User: A loop tryptophan lies beside a phenylalanine-bearing strand at this site on a Neisseria PilC/PilY family type IV pilus protein. What does such a surface want from a 92-residue minibinder?

Target sequence: NMYRFDLSSDKPSEWTVRTIFQGTKPITSAPAVSRLADKRVVIFGTGSDLSEEDVLDTDEQYIYGIFDDDEGTGTVKGTVKVTVQNGTGGGLLEQTLTKENNTLFLSNNKASGGSNGKGWVVRLREGERVTVKPTVVLRTAFVTIRSYTGNDKCGAQTAILGINTADGGALTPRSARPIVPDH

Starting binder: GRTRRLPPIRFPAPLAPILRDPGTPEAQEIIRPLFAEILDQPGLDDADEYEAEVIGDGQRAPIVVVPEPNPDPDSPRKFKFTLYFWEDEPLN

Predicted structure:
């Protein structure tokens, strides 16, 4: 889970806390924050790479961008799967990865109603995970995806995605990212 | 974004109530003095984000602190802060 504490008041009795995100996947690295015009985007990935059992894990993992403004309420549920959304409700705008040859392509879905709801989610492919804090530059997030070939750490692979922090989508129509061996 | 790491923040109270449910009255009594100590850290005005680890009574709580200019000109604080805390899925 991800919790948000508002420490804006100079009176500690007015400080508030809420659960901004609730999910079922491990969050093992720090989020990064991108600033949009009227809100923050809290960006983090899921997955674990702490043990040899984690190398074998093929559970589905995600990259989330959760919108956070000072007036928002409620909790974004990471288990609610939304494919393409026309700006309705509390869902997340979904982006997907496809692999062609040794290259990952990130989708560029847009909400046709002009609203991305509560944020966005990138669905990772089998065995892909995030264990490193994202790097944010302006409205671009660079997120390292880790995966393994075979059943050991010697098959480690990485890809670095450039992600538009406003919608989780590709920066350009040709957002191809090579998968490279880590060692 | 510029991210800086703060030294570990050692707090003499248990963190388990916060890690379990930060919205309870028990957790809130712990949170206020803990966050006051965090906000007293020097130099929370020279980066976009700060990472820290809070350590208390055998518990650890990783945090990210985000400073923003305070728009209220009458406030004694030049920066307002938002703090994010996350938990790994419980192992137990």
């Amino acid at each position: 889970n991800m919790y948000r504490f508002d420490l804006s008041s100079d009176k500690p009795s007015e400080w508030t806390v809420r659960t901004i995100f609730q999910g079922t996947k491990p969050i093992t690295s720090a989020p990064a924050v991108s600033r949009l015009a009227d809100k923050r985007v809290v960006i983090f990935g899921t997955g674990s790479d702490l043990s040899e059992e984690d190398v074998l894990d093929t559970d589905e993992q995600y990259i989330y961008g959760i919108f956070d403004d000072d007036e928002g309420t409620g909790t974004v549920k990471g288990t609610v799967k939304v494919t393409v959304q026309n700006g309705t409700g509390g869902g997340l705008l979904e982006q997907t990865l496809t692999k062609e040859n040794n290259t990952l392509f990130l989708s560029n879905n847009k909400a046709s109603g002009g609203s991305n709801g509560k944020g966005w989610v990138v669905r990772l492919r089998e065995g892909e995970r995030v264990t490193v804090k994202p790097t944010v530059v302006l409205r671009t997030a660079f997120v390292t995806i880790r995966s393994y070939t075979g059943n050991d750490k010697c098959g480690a692979q990485t890809a670095i995605l450039g992600i538009n922090t406003a919608d989780g989508g590709a920066l350009t129509p040709r957002s191809a990212r090579p998968i490279v061996p880590d060692h | 974004g510029r991210t800086r790491r703060l030294p570990p923040i050692r707090f003499p109270a248990p963190l388990a109530p916060i890690l379990r449910d930060p919205g309870t009255p028990e957790a809130q009594e712990i949170i206020r003095p803990l966050f006051a100590e965090i906000l007293d850290q020097p130099g929370l005005d020279d980066a976009d984000e700060y990472e820290a680890e809070v350590i208390g009574d055998g518990q650890r709580a990783p945090i990210v602190v985000v400073p923003e200019p305070n728009p209220d000109p009458d406030s004694p604080r030049k920066f307002k802060f938002t703090l994010y805390f996350w938990e790994d899925e419980p192992l137990n």

Model: Every structure and binding outcome discussed here is computed, not measured. The binder's fifth strand pairs with the target's backbone at Tyr3, Phe5 and Leu7, while its second helix covers target Phe5, Leu7 and Trp15. All mutations are in the binder. Each mutant is built on and compared with the template, the best design so far, initially the starting sequence.

User: What does Pro22→Phe/Phe85→Tyr do?

Model: Predicted affinity is about the same, so the template stays. Loop residue 22 leaves target Tyr3 for Thr16 and Val17, keeping Phe5. On the pairing strand, Tyr85 preserves both the backbone hydrogen bond and the packing with target Tyr3, suggesting room for a hydroxyl.

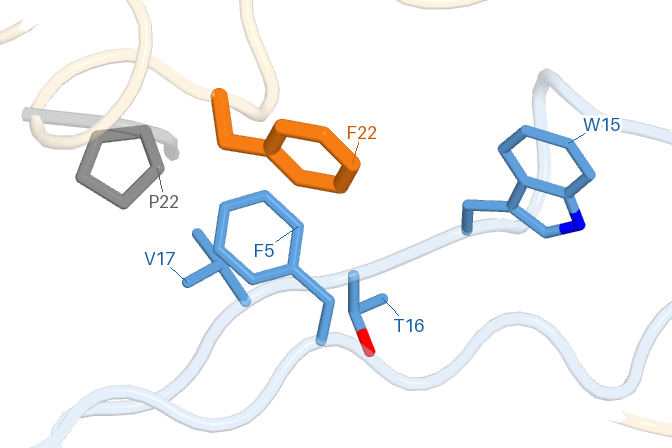
Pro22→Phe near target Phe5, Thr16 and Val17, with the old binder overlaid on the new pose, the old side chain gray, the new orange and target residues blue. Throughout, dashed lines are the polar contacts of just the one model drawn; the discussion ignores those that don't recur across predictions.

User: And Tyr84→Met/Asp88→Ser?

Model: This mutant ranks lower. From the pairing strand, Tyr84 nestles against target Arg4, Val33, Val42 and Asp68, hydrogen-bonding to the last. Methionine keeps only target Val42. Loop residue 88 merely grazes the target either way, so the missing ring and hydroxyl are the likelier cause.

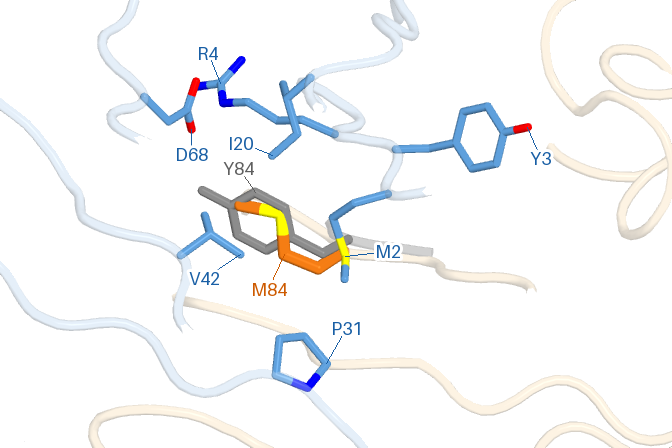
Tyr84→Met among target Arg4, Val42 and Asp68.

User: How does Val64→Tyr/Phe81→Met fare?

Model: It is expected to be a weaker binder. Residue 64, in the fourth strand, still touches target Pro31, and residue 81, in the pairing strand, still bonds to and rests against target Leu7. Hydrogen bonds elsewhere disappear as other contacts form, but the local contacts don't explain the drop.

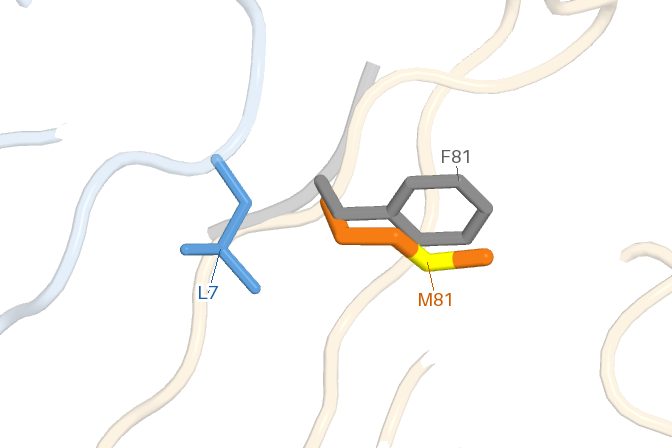
Phe81→Met beside target Leu7.

User: What about Glu49→Phe/Phe81→Ser?

Model: The pair is expected to reduce affinity. In the third strand, Glu49 hydrogen-bonds to the backbone of target Val33 and forms a salt bridge with target Lys133, whereas phenylalanine only leans on that valine. Ser81 keeps its backbone bond to target Leu7 but loses the nonpolar packing. Either loss could matter.

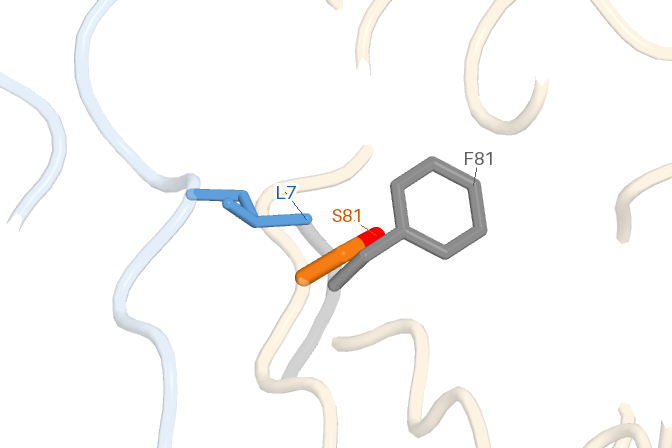
Phe81→Ser next to target Leu7.

User: What happens with Arg77→Tyr/Tyr84→Leu?

Model: Predicted affinity is much lower. Loop residue Arg77 hydrogen-bonds to the backbone of target Leu7, Ser8 and Ser9, while tyrosine just touches target Asp10. Leu84 contacts target Arg4, Pro31 and Val42 but cannot bond to Asp68. Losing polar anchors in both places plausibly explains the large drop.

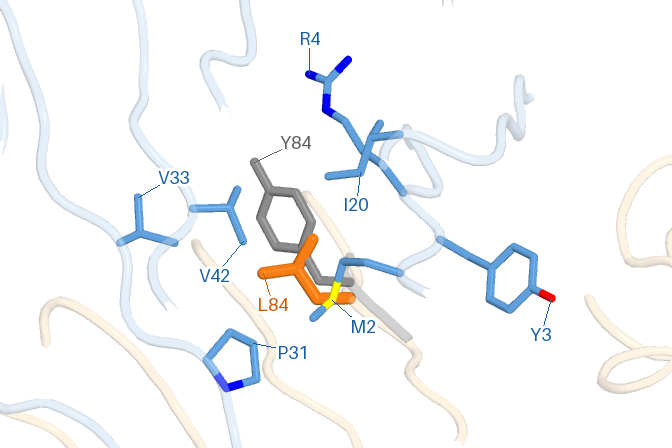
Tyr84→Leu amid target Arg4, Pro31 and Val42.

User: And Arg32→Lys/Glu49→Ile?

Model: It ranks about level with the template, which stays. In the second helix, Lys32 gives up arginine's hydrogen bond to target Pro12 and lies against target Pro12 and Trp15. Ile49 trades glutamate's polar bonds for packing with target Val33 and Arg35, and nearby binder backbone now bonds to that arginine. These gains may offset the losses.

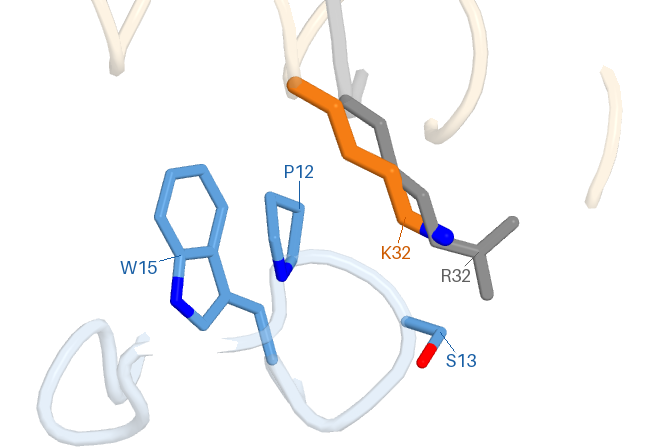
Arg32→Lys near target Pro12, Ser13 and Trp15.

User: How about Glu68→Lys/Leu83→Phe?

Model: A weaker binder is expected. Reversing the charge at residue 68, in the fourth strand, replaces salt bridges to target Arg35 and Arg40 with one to target Asp70. On the pairing strand, Phe83 keeps its backbone bond and its contact with target Leu7, but stops packing against target Phe5. Both mutations may contribute.

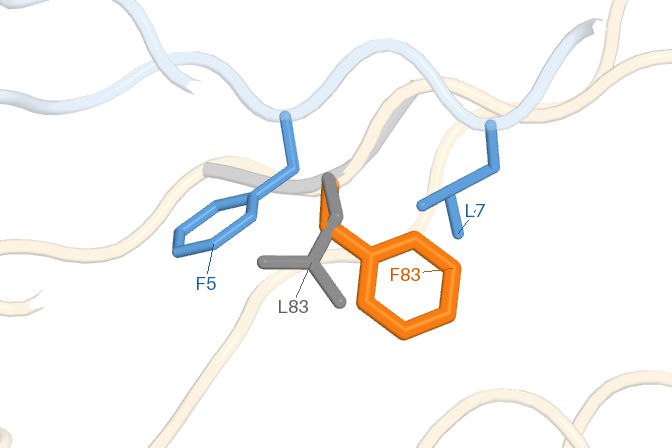
Leu83→Phe alongside target Phe5 and Leu7.

User: What comes of Phe81→Glu/Thr82→Ile?

Model: This one ranks lower. Glu81 retains the contacts with target Leu7, and its strand neighbor Ile82 adds target Asp6 to an existing contact with Arg4. Placing a charge against a leucine may be the cost, though binder Arg32 also loses its hydrogen bond to target Pro12.

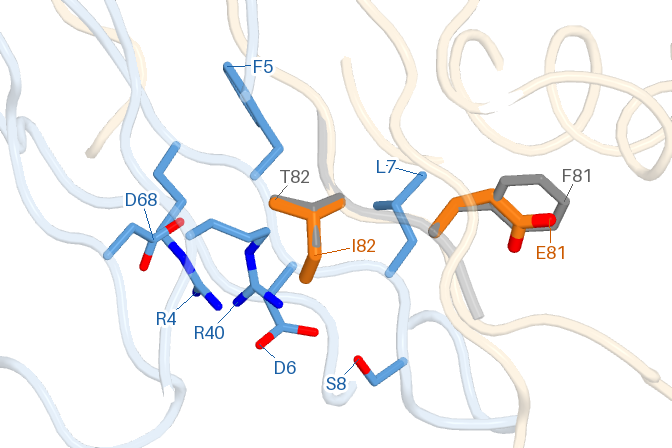
Phe81→Glu/Thr82→Ile opposite target Arg4, Asp6 and Leu7.

User: And Leu39→Lys/Phe81→Met?

Model: Predicted affinity falls. Leu39, in the second helix, covers target Leu7 and Trp15, whereas lysine finds no lasting contact. Met81 again keeps its contacts with target Leu7. Uncovering the nonpolar patch probably hurts, but Met81 also appears in an earlier lower-ranking mutant and may share the blame.

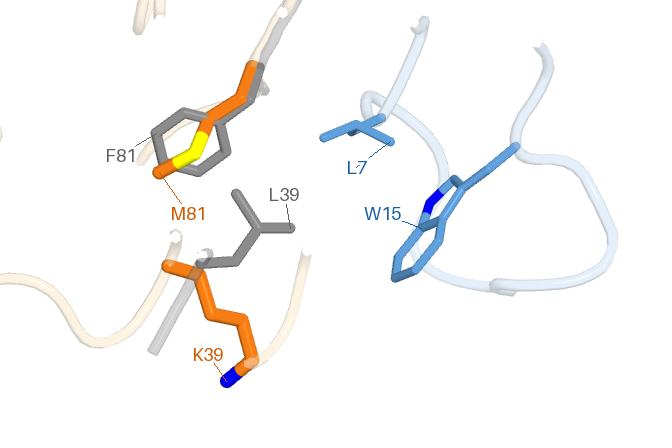
Leu39→Lys/Phe81→Met by target Leu7 and Trp15.

User: What does Tyr84→Lys/Asp88→Thr give?

Model: It is expected to be a far weaker binder. The prediction cannot place it reliably on the target, so its new contacts are unknown. Since Asp88 is peripheral, the likelier problem is swapping Tyr84's ring for a positive charge near the target's valines and Arg4.

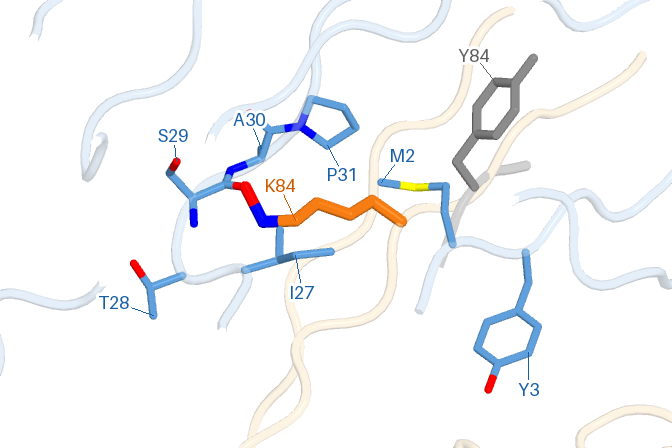
Tyr84→Lys, drawn with target Met2, Tyr3, Ile27 and Pro31.

User: How does Gly23→Glu/Arg32→Glu compare?

Model: It is expected to enhance affinity and becomes the template. Loop residue Gly23 only brushes target Val17, while Glu23 lies against target Val17 and Arg18 and hydrogen-bonds to both backbone and side chain of target Thr19. Glu32 keeps just the packing with target Pro12. The new loop contacts look like the source of the gain, although neither mutation is tested alone.

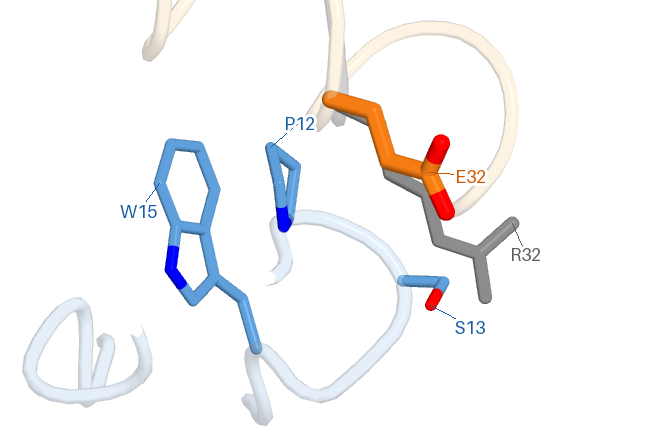
Arg32→Glu beside target Pro12, Ser13 and Trp15.

User: What about Pro22→Tyr/Gln28→Tyr?

Model: That mutant ranks far below the new template. Tyr22 keeps target Phe5 and Val17 but loses Tyr3. In the second helix, Tyr28 reaches target Pro12 and Ser13, where glutamine hardly meets the target at all. Meanwhile binder Glu23 loses its bonds to target Thr19, suggesting that the rings together displace the loop.

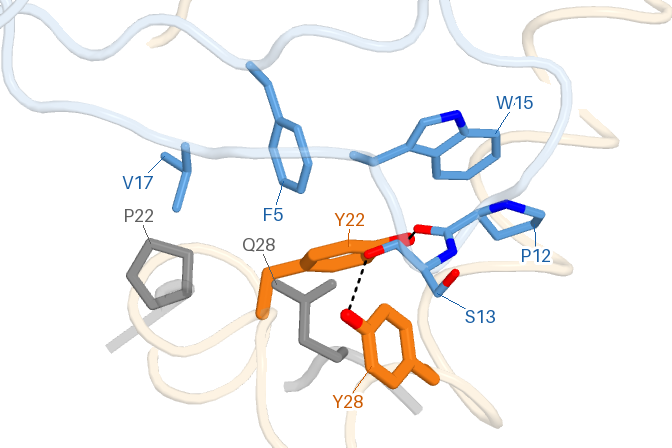
Pro22→Tyr/Gln28→Tyr near target Phe5, Pro12, Ser13 and Val17, with the old binder overlaid on the new pose.

User: And Glu32→Ser/Phe85→Val?

Model: Predicted affinity is lower. Ser32 exchanges packing against target Pro12 for a hydrogen bond to its backbone. Val85 keeps the strand pairing, but its side chain meets target Phe5 instead of Tyr3. A short, branched residue may fill this spot poorly, though the serine could also contribute.

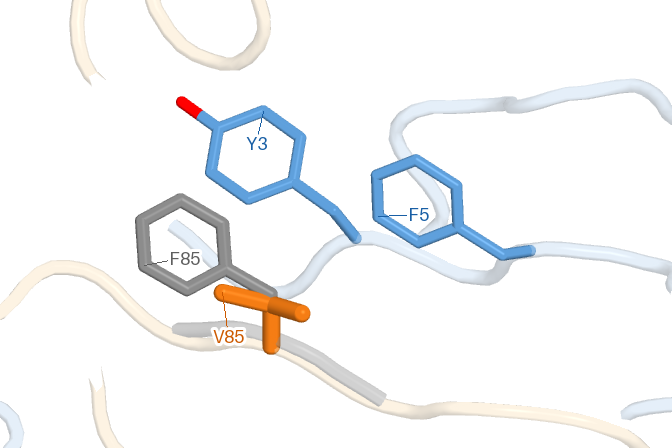
Phe85→Val with target Tyr3 and Phe5.

User: What is the effect of Glu68→Gln/Trp86→Ile?

Model: These mutations are expected to reduce affinity. Trp86, just past the pairing strand, spreads over target Met2, Ile27, Ser29, Ala30 and Pro31, and the smaller isoleucine misses the serine and alanine. Neutral Gln68 replaces the salt bridges with a hydrogen bond to target Arg40. Reduced coverage and lost charge pairing are both plausible causes.

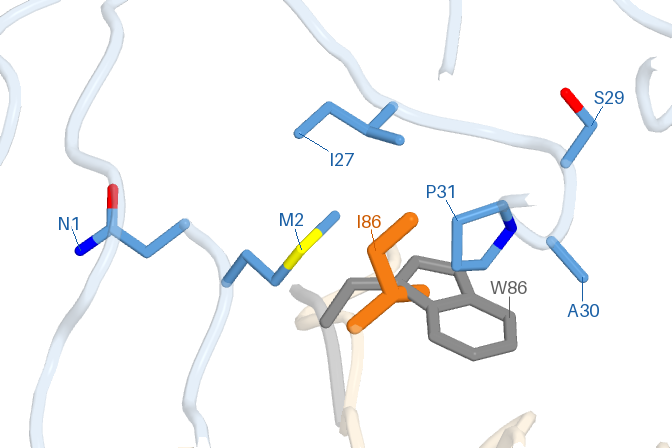
Trp86→Ile among target Met2, Ile27, Ser29, Ala30 and Pro31.

User: How about Glu32→His/Glu49→Tyr?

Model: It ranks lower. His32 adds a hydrogen bond to target Pro12 and contact with target Trp15. Tyr49 rests on target Ala32 and Val33, without glutamate's hydrogen bond or salt bridge. The Ile49 mutant loses those too and holds level, so aromatic bulk or the change at 32 may matter more.

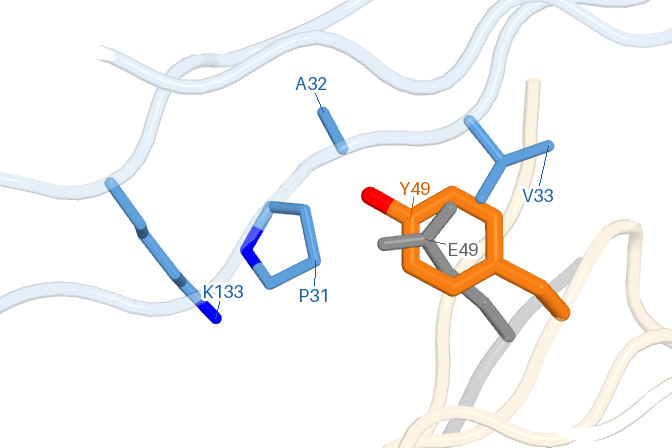
Glu49→Tyr near target Ala32, Val33 and Lys133.

User: And Glu23→Arg/Leu83→Lys?

Model: Predicted affinity drops steeply, and no trustworthy binding pose emerges. Judging from the template, lysine would put a charge where Leu83 meets target Phe5 and Leu7. Arg23 would remove the carboxylate by target Thr19 and bring a like charge near target Arg18.

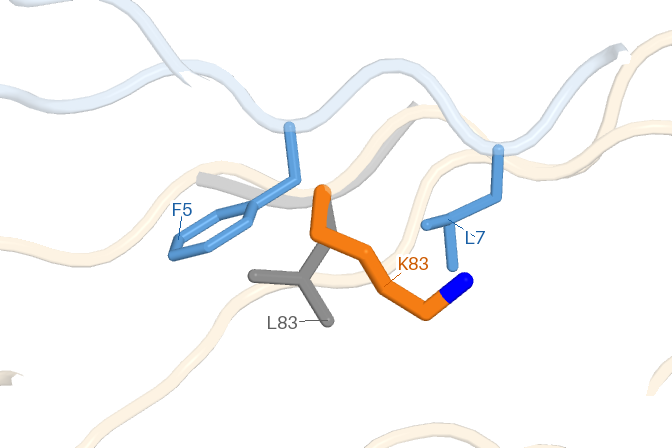
Leu83→Lys, drawn with target Phe5 and Leu7.

User: What does Ile31→Trp/Glu87→Pro do?

Model: It is expected to be a stronger binder and becomes the template. In the second helix, Ile31 touches only target Phe5, whereas tryptophan spans target Phe5, Trp15, Thr16 and Val17. Binder Ala36 now meets target Trp15 too. Loop residue Pro87 stays against target Tyr3 but loses glutamate's hydrogen bonds to target Asn1 and Tyr3. The broad indole probably drives the gain, though proline might help by stiffening the loop.

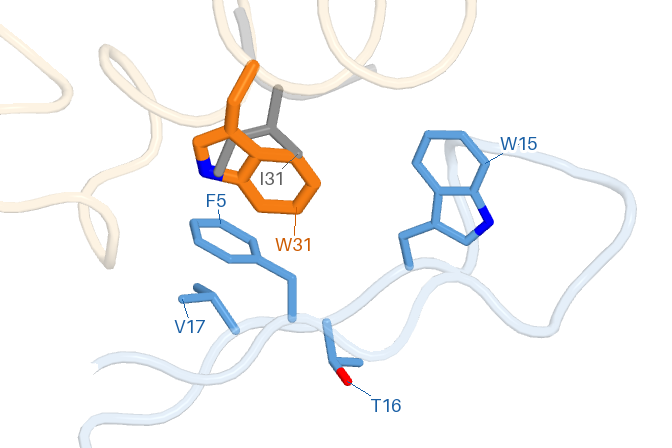
Ile31→Trp by target Phe5, Trp15, Thr16 and Val17.

User: And Lys80→Tyr/Phe85→Met?

Model: Predicted affinity is essentially unchanged, so the template stays. On the pairing strand, Tyr80 still touches target Ser8 but loses the salt bridge to target Asp70. Met85 keeps the backbone bond to target Tyr3 without the packing. New contacts elsewhere, including a salt bridge from binder Arg77 to target Asp10, may compensate.

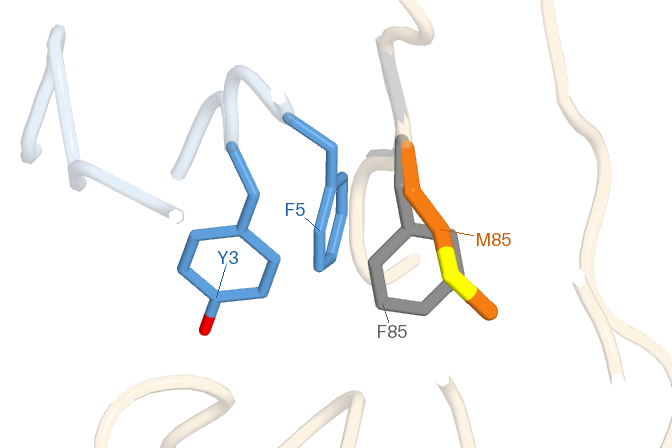
Phe85→Met beside target Tyr3 and Phe5.

User: Which design ranks highest overall?

Model: The one carrying Gly23→Glu/Ile31→Trp/Arg32→Glu/Glu87→Pro. It ranks far above the start, and its interface is confidently predicted.

Final binder: GRTRRLPPIRFPAPLAPILRDPETPEAQEIWEPLFAEILDQPGLDDADEYEAEVIGDGQRAPIVVVPEPNPDPDSPRKFKFTLYFWPDEPLN

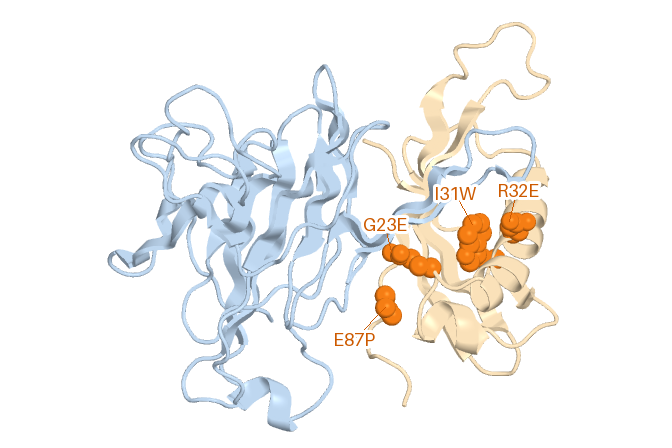
The whole final complex, with the target pale blue, the binder pale orange and side chains that differ from the start as orange spheres.

User: So what does this target want from a binder?

Model: The predictions favor a strand paired along target Tyr3 to Leu7, carrying nonpolar Phe81 and Leu83, with Tyr84 bonding to target Asp68 and Trp86 covering the patch around target Pro31. Beside it, they favor a helix that lays Trp31, Phe35 and Leu39 over target Phe5, Leu7 and Trp15. At the rim, they favor acidic side chains, with Glu23 at target Thr19 and Glu68 at target Arg35 and Arg40.

Because the mutations come in pairs, each preference is an inference. Binder position 85 appears to accept tyrosine or methionine, 80 tyrosine, and 49 isoleucine. The predictions disfavor charges at 39, 81, 83 and 84, removing the rings at 81, 84 and 86, aromatics at 49, and tyrosines at 22 and 28 together.